Engineer: The binder, a nanobody, covers a helix and a neighbouring strand on a uracil-DNA glycosylase-like domain-containing protein from Alphaproteobacteria.

The target is: MIVQGFDPIADSDARILILGSMPGIASLEANQYYGHPRNAFWRIMGDVYGAGLKRPYAERTTILKEQGVAVWDVLKLCHREGSLDSNIKDEVPNDFERFFAHHPHIQRVVLNGGKASSSFERYVAPVFQELVVRSAPSTSPAYAAIRYEAKCERWRDALTAV

The starting design is: EVQLVESGGGLVKPGGSLRLSCAASGFTVSDNRMFWFRQAPGKEREFVSAIDTDGSTDYADSVKGRFTISRDNAKNSLYLQMNSLRAEDTAVYYCVTRIDENYVLKFYWGQGTLVTVSS

In silico complex, binder last:
């Protein structure tokens, strides 16, 4: 099955880009970034920026944009069976050269999990060598290696530390 | 100081072979993900191959079955064996490492070595 990623959440003055690999099934069904109810992303955005689950999605995305935060994925298209990142085939990346040309103030990339990191290294890193790149623990409910409080602190540091 | 020095590039005929080497210093090759990238004239840099700390490897579709990445931990070196070379493999080849410093990912690139595939 061909999976197509979402358009970015971004204003032209964005300074931080958060990247995942590709939306999961729950996100595609909801037509929302990180739509799985147990995904920690929006809980973390709530704790860091006030853009949490108590608000409708449109308000959450508005708050992120006001904070200079953009959200996207590395992959534009792929073949995937199910929701697992290990099932991704025939990857087509998003056009990051064009994206960064339209968002010239982005200085930092935060990578949400391992597939995002490997995809970034493969498709994005060779194009833009001057970005500050930080990894963050996957927000996926399948990633249980660390508890929420520690995960949130890692994300806060990735997003806000100088 | 992190340094990556590529060697082994040159002129080769289509169908030929070359072995690229990358001597690394300032870090341990086996502790870091290592890459080969290339840049053909007038094109963007593109991924060729990677080897992870556990020894697992990855290849761009255009080079699978023809190129082999490897490392020698005793010599702190990375290699790319390139077989069945084609004109489209002509490029500057870069050795690259990703070093994780407290969740800040730093990418270090060598100066590159030129491979020309021409009859």
């Amino acid at each position: 099955m061909i999976v197509q990623g979402f358009d970015p959440i971004a204003d032209s003055d964005a300074r931080i880009l958060i990247l995942g690999s590709m939306p999961g099934i729950a996100s595609l069904e909801a037509n929302q970034y990180y739509g799985h109810p147990r995904n920690a992303f929006w809980r973390i955005m709530g704790d860091v920026y006030g853009a949490g689950l108590k608000r409708p999605y449109a308000e959450r995305t508005t708050i992120l944009k006001e904070q200079g935060v953009a959200v996207w994925d590395v992959l534009k298209l792929c073949h995937r069976e199910g929701s697992l990142d290990s099932n991704i085939k025939d990857e087509v990346p998003n056009d990051f050269e064009r994206f960064f040309a339209h968002h010239p103030h982005i200085q930092r990339v935060v990578l949400n999990g391992g597939k995002a990191s490997s995809s970034f290294e493969r498709y994005v890193a060779p194009v833009f060598q001057e970005l500050v790149v930080r990894s963050a623990p996957s927000t996926s409910p399948a990633y249980a290696a660390i508890r929420y409080e520690a995960k949130c602190e890692r994300w806060r540091d990735a997003l806000t530390a100088v | 100081e992190v340094q990556l020095v590529e060697s082994g590039g040159g002129l080769v005929k289509p169908g030929g072979s070359l072995r690229l080497s990358c001597a690394a210093s300032g870090f341990t090759v086996s502790d870091n993900r290592m890459f080969w990238f290339r840049q053909a004239p007038g094109k963007e840099r593109e991924f060729v191959s990677a080897i992870d700390t556990d020894g697992s490897t990855d290849y761009a579709d255009s080079v699978k079955g023809r190129f082999t990445i490897s490392r020698d931990n005793a010599k702190n070196s990375l290699y790319l064996q390139m077989n069945s070379l084609r004109a489209e493999d002509t490029a500057v080849y870069y050795c690259v490492t990703r070093i994780d410093e407290n969740y800040v990912l730093k990418f270090y690139w060598g100066q590159g070595t030129l491979v020309t595939v021409s009859s």

How do they meet?

Analyst: Numbered sequentially along each chain, the target's helix presents Phe120, Glu121, Arg122, Ala125 and Pro126, while its strand, Val133 to Ser135, pairs with the binder's CDR3 loop. All structures and binding outcomes here are computer predictions, not measurements.

Engineer: What does mutating the binder's leucine 105 to isoleucine do?

Analyst: Leu105, in CDR3, touches target Val133 and Ser135 and makes a backbone hydrogen bond to Val133. The predicted effect is strongly negative, with no reliable placement of the binder. Branching near the backbone may fit poorly here.

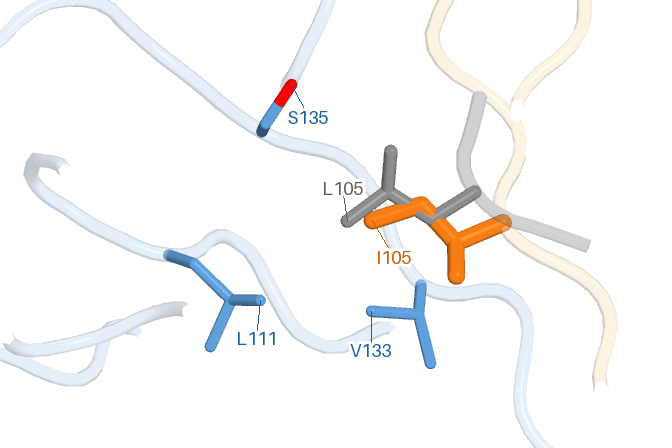
Leucine 105 to isoleucine, with the old side chain gray, the new orange, and target Leu111, Val133 and Ser135 blue. In every panel, a dashed line is a polar contact in that particular model; the discussion ignores those that don't recur across predictions.

Engineer: What about arginine 33 to asparagine, aspartate 58 to tyrosine and tyrosine 103 to histidine together?

Analyst: Arg33 in CDR1 and Asp58 in CDR2 form salt bridges with target Glu121 and Arg122, respectively. Tyr103 in CDR3 rests against target Arg154 and bonds to Ser135, backbone to backbone. Predicted affinity decreases sharply, and no clear complex emerges. Losing both bridges could be responsible, but no mutation is isolated.

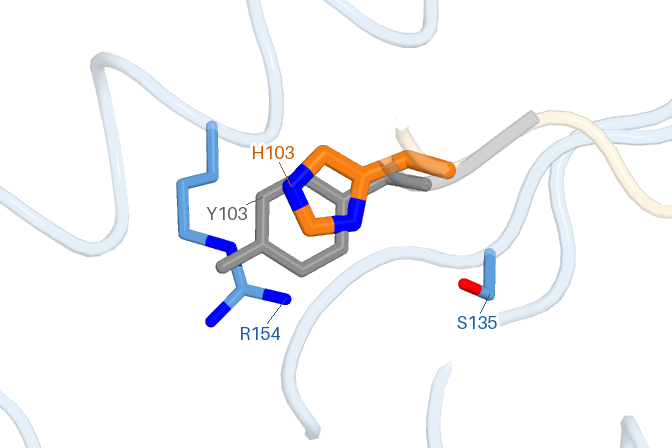
Tyrosine 103 to histidine, near target Ser135 and Arg154.

Engineer: And tyrosine 103 to glycine alone, removing the ring beside target Arg154?

Analyst: That is expected to hurt badly, leaving the binder's position uncertain. The lost contact and a floppier loop may both contribute.

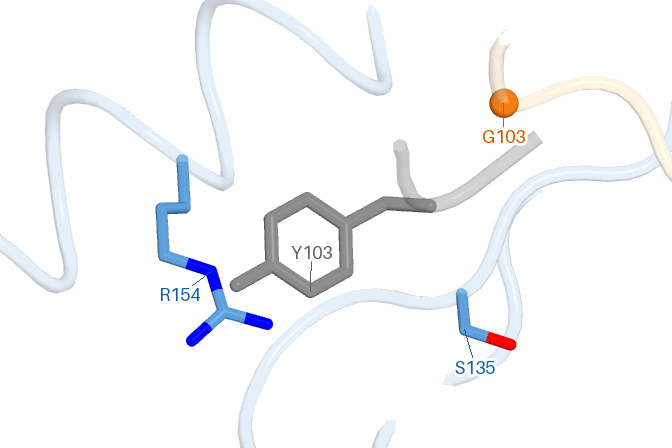
Tyrosine 103 to glycine, near target Ser135 and Arg154.

Engineer: Phenylalanine 35 to valine?

Analyst: Phe35, in CDR1, lies against target Glu121. The mutation is predicted to diminish binding greatly, with no dependable arrangement. Valine is probably too short to fill the ring's space.

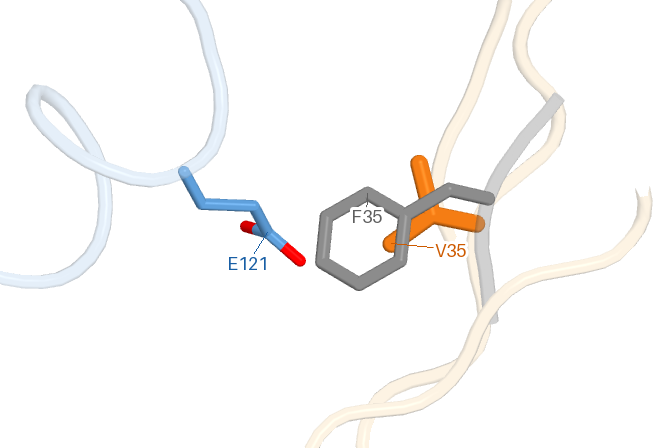
Phenylalanine 35 to valine, beside target Glu121.

Engineer: Suppose a design combines arginine 33 to lysine, glutamate 101 to asparagine and tyrosine 103 to glycine.

Analyst: Arg33 pairs with target Glu121, Tyr103 meets Ser135 and Arg154, and Glu101 in CDR3 has no lasting contact. The predicted effect is positive, making this the best design so far. Lys33 keeps the salt bridge, Asn101 remains unengaged, and Gly103 keeps only the backbone bond. Since glycine alone is unfavorable, one or both companions presumably compensate, though the contacts don't show how. All three carry forward.

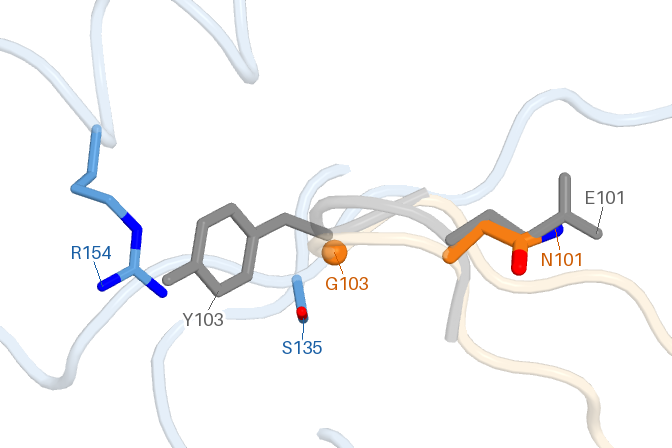
Tyrosine 103 to glycine and glutamate 101 to asparagine, with target Ser135 and Arg154.

Engineer: From there, leucine 105 to phenylalanine?

Analyst: Leu105 now touches target Val133 and bonds to its backbone. Predicted affinity decreases, although the ring keeps both interactions and adds target Leu111 and Ser135. The contacts don't explain the loss.

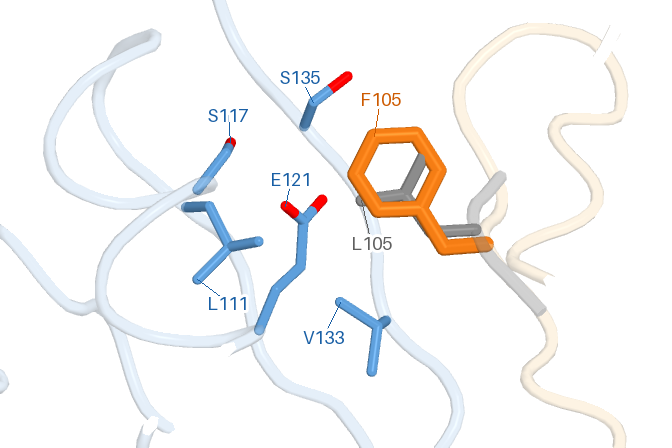
Leucine 105 to phenylalanine, among target Leu111, Val133 and Ser135.

Engineer: How about phenylalanine 35 to tyrosine, on the ring touching target Glu121?

Analyst: The predicted effect is severely negative, and the binder finds no convincing position. Perhaps the hydroxyl has no room. Together with valine, this suggests a closely fitted space.

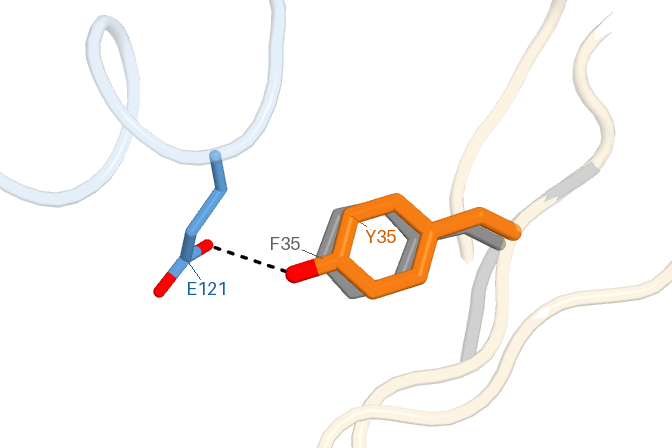
Phenylalanine 35 to tyrosine, beside target Glu121.

Engineer: Within CDR3, what of arginine 98 to aspartate, valine 104 to arginine and phenylalanine 107 to tyrosine?

Analyst: Arg98 lies along target Glu121 in a salt bridge, Val104 touches target Arg134, and Phe107 covers the helix at Phe120, Glu121 and Ala125. The combination is expected to hurt greatly, yielding no trustworthy complex. Both new charges could face like charges, though the blame can't be divided.

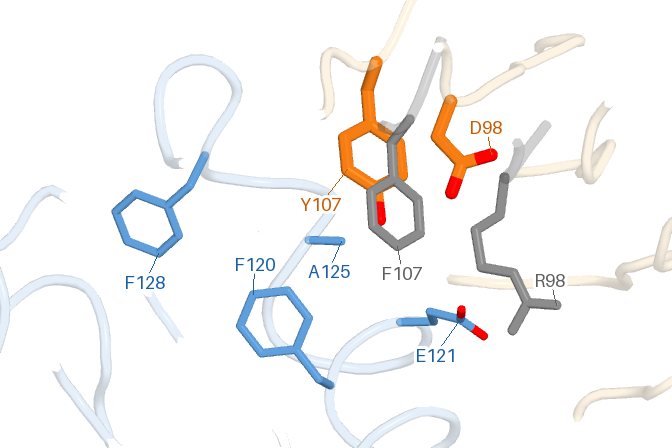
Phenylalanine 107 to tyrosine and arginine 98 to aspartate, with target Phe120, Glu121 and Ala125.

Engineer: And tyrosine 59 to tryptophan, leucine 105 to phenylalanine and phenylalanine 107 to threonine?

Analyst: Tyr59 in CDR2 grazes target Arg122, Leu105 meets Val133, and Phe107 covers the helix. Predicted affinity decreases steeply, with no settled binding mode. Phe105 alone costs less, so the other mutations probably add to the damage.

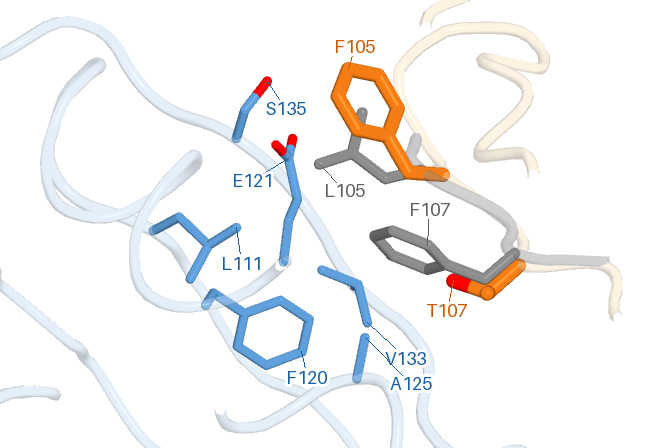
Leucine 105 to phenylalanine and phenylalanine 107 to threonine, overlaid on the earlier pose, with target Phe120, Glu121 and Val133.

Engineer: How does leucine 105 to isoleucine, beside target Val133, fare in the best design so far?

Analyst: It is predicted to diminish binding here too. Isoleucine keeps the Val133 interactions and also touches target Ser135, so its shape may be the trouble.

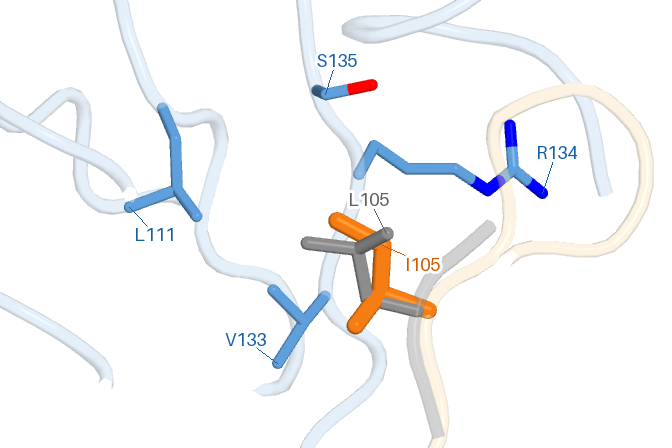
Leucine 105 to isoleucine, with target Leu111, Val133, Arg134 and Ser135.

Engineer: Arginine 98 to asparagine, replacing a salt bridge partner of target Glu121?

Analyst: That has a large negative predicted effect. Asn98 hydrogen-bonds to Glu121, and the binder's Gly103 loses its backbone bond to target Ser135. A neutral bond seems a poor substitute for the charge pair.

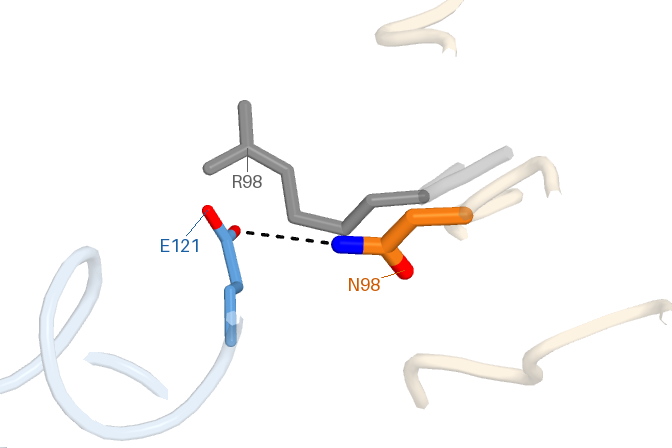
Arginine 98 to asparagine, beside target Glu121.

Engineer: And arginine 98 to aspartate by itself, at that same bridge?

Analyst: It is expected to hurt severely, and the binder can't be placed reliably. Aspartate would likely repel target Glu121.

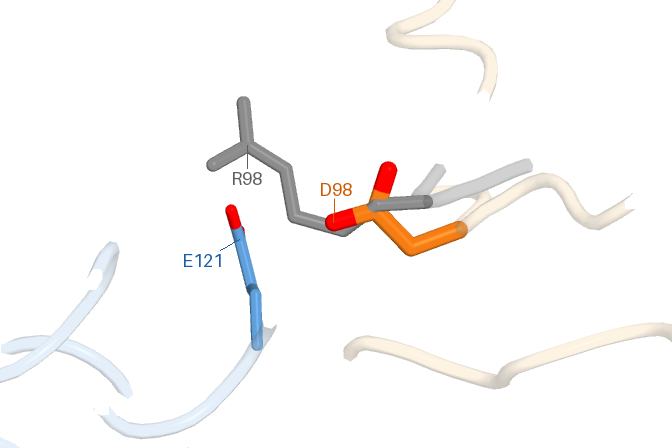
Arginine 98 to aspartate, beside target Glu121.

Engineer: What about phenylalanine 107 to asparagine?

Analyst: Phe107 sits against target Phe120, Glu121 and Ala125. Predicted affinity decreases dramatically, leaving the complex ill defined. A small polar side chain probably can't cover this largely nonpolar patch.

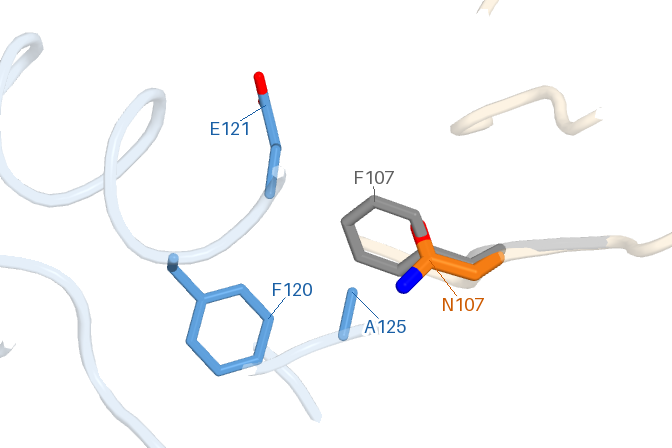
Phenylalanine 107 to asparagine, overlaid on the earlier pose, with target Phe120, Glu121 and Ala125.

Engineer: Leucine 105 to tryptophan, at the contact with target Val133?

Analyst: This is predicted to boost binding and becomes the best design so far. Trp105 keeps the backbone bond and touches target Leu111, Ser117, Glu121, Val133 and Ser135. The binder's Arg98 stops lying against Glu121 but retains its salt bridge. The indole spans strand and helix, which may be what leucine, isoleucine and phenylalanine lack.

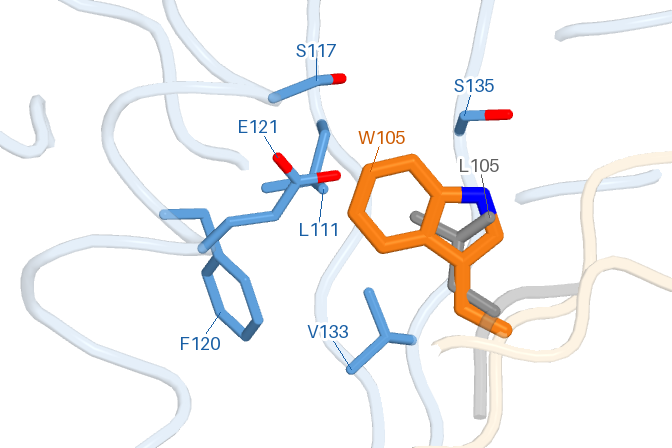
Leucine 105 to tryptophan, among target Leu111, Ser117, Glu121, Val133 and Ser135.

Engineer: With that in place, glycine 103 to tyrosine?

Analyst: Gly103 offers just its backbone bond to target Ser135. Predicted affinity increases, and the mutation is kept. Tyr103 preserves that bond and regains target Arg154, plausibly because an aromatic face suits arginine's flat, charged end.

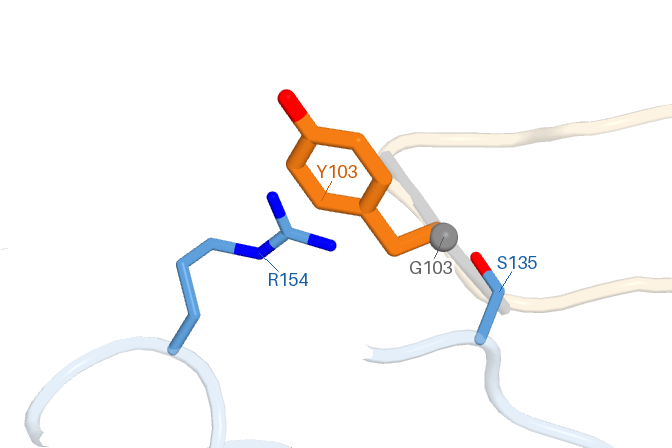
Glycine 103 to tyrosine, near target Ser135 and Arg154.

Engineer: What about tyrosine 103 to aspartate, valine 104 to tyrosine and tryptophan 105 to leucine?

Analyst: These residues line the target's strand, with Tyr103 also reaching Arg154 and Trp105 the helix. The predicted effect is heavily negative, with no credible docking. Giving up two favorable rings probably matters, while Tyr104's share is unknown.

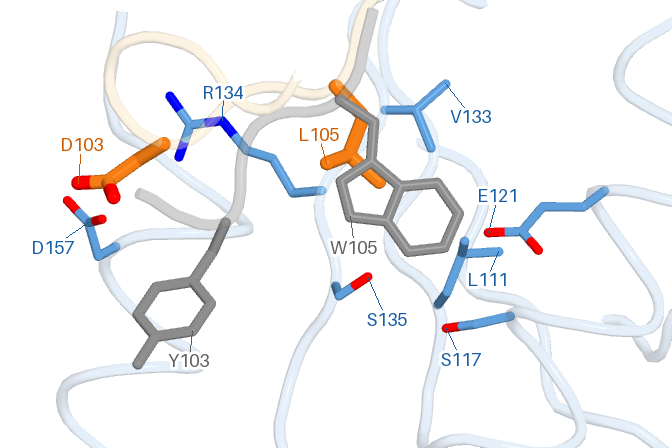
Tryptophan 105 to leucine and tyrosine 103 to aspartate, with target Leu111, Val133, Ser135 and Asp157.

Engineer: Phenylalanine 107 to leucine, where the ring meets target Phe120, Glu121 and Ala125?

Analyst: That is expected to hurt. Leu107 reaches only Ala125. The binder's Trp105 trades its packing against target Ser117 and Ser135 for Phe120 and Ala125, and hydrogen-bonds to Ser135. Leucine seems to replace the ring only partly, even with that help.

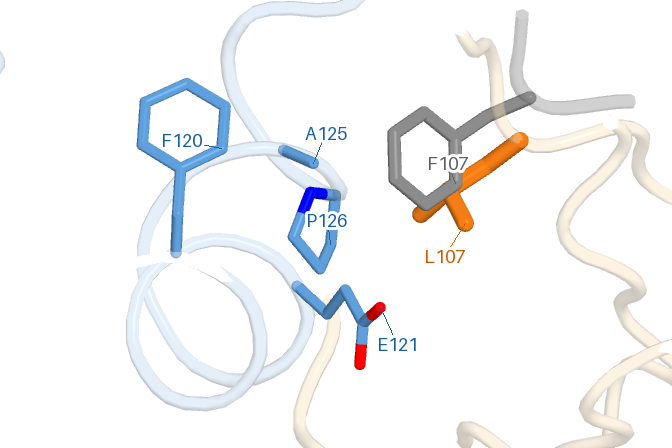
Phenylalanine 107 to leucine, with target Phe120, Glu121, Ala125 and Pro126.

Engineer: And arginine 98 to tyrosine, at the salt bridge to target Glu121?

Analyst: It is predicted to diminish binding sharply. Tyr98 touches and hydrogen-bonds to Glu121, but the binder shifts. Its Tyr103 leaves target Ser135 and Arg154 for Val133 and Arg134, and its Val104 moves from target Arg134 to Glu130. As with asparagine and aspartate, losing the positive charge is the likely cause.

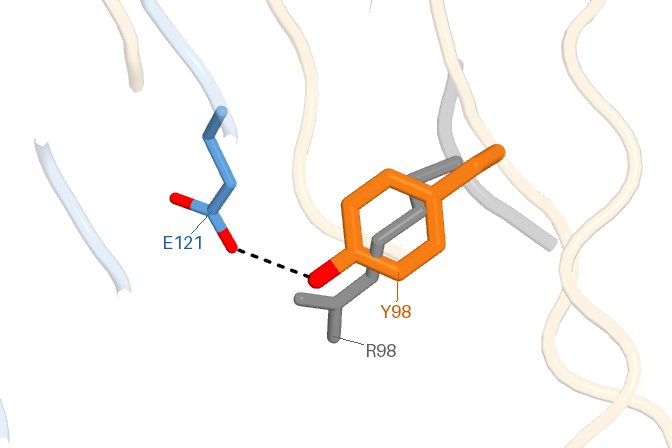
Arginine 98 to tyrosine beside target Glu121, with the old binder overlaid on the new pose.

Engineer: Which design comes out best overall?

Analyst: The one carrying arginine 33 to lysine, glutamate 101 to asparagine and leucine 105 to tryptophan, with Tyr103 as at the start. Its predicted binding is far better than the starting design's, and its interface is modelled with confidence.

Its sequence is: EVQLVESGGGLVKPGGSLRLSCAASGFTVSDNKMFWFRQAPGKEREFVSAIDTDGSTDYADSVKGRFTISRDNAKNSLYLQMNSLRAEDTAVYYCVTRIDNNYVWKFYWGQGTLVTVSS

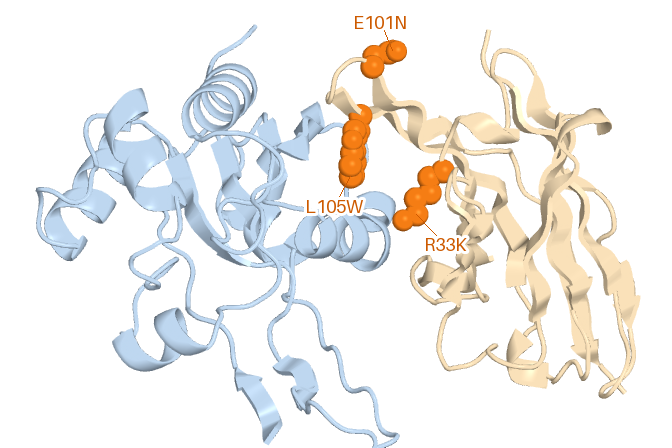
The whole final complex, with the target pale blue, the binder pale orange and side chains that differ from the start as orange spheres.

Engineer: So what does this target want from a binder?

Analyst: The predictions favor surrounding target Glu121 with positive charge, from Arg98 and Lys33, and with the plain aromatic rings of Phe35 and Phe107. They also favor a CDR3 backbone paired with the target's strand, with tryptophan at 105 reaching across to the helix and tyrosine at 103 against target Arg154. The binder's Phe47, Asp58 and Tyr59 meet target Arg122, and its Phe37 and Trp109 cover Pro126, though no design isolates those contributions.

On the binder, the predictions argue against neutral or acidic residues at 98, smaller side chains at 107, valine or tyrosine at 35, and isoleucine or phenylalanine at 105.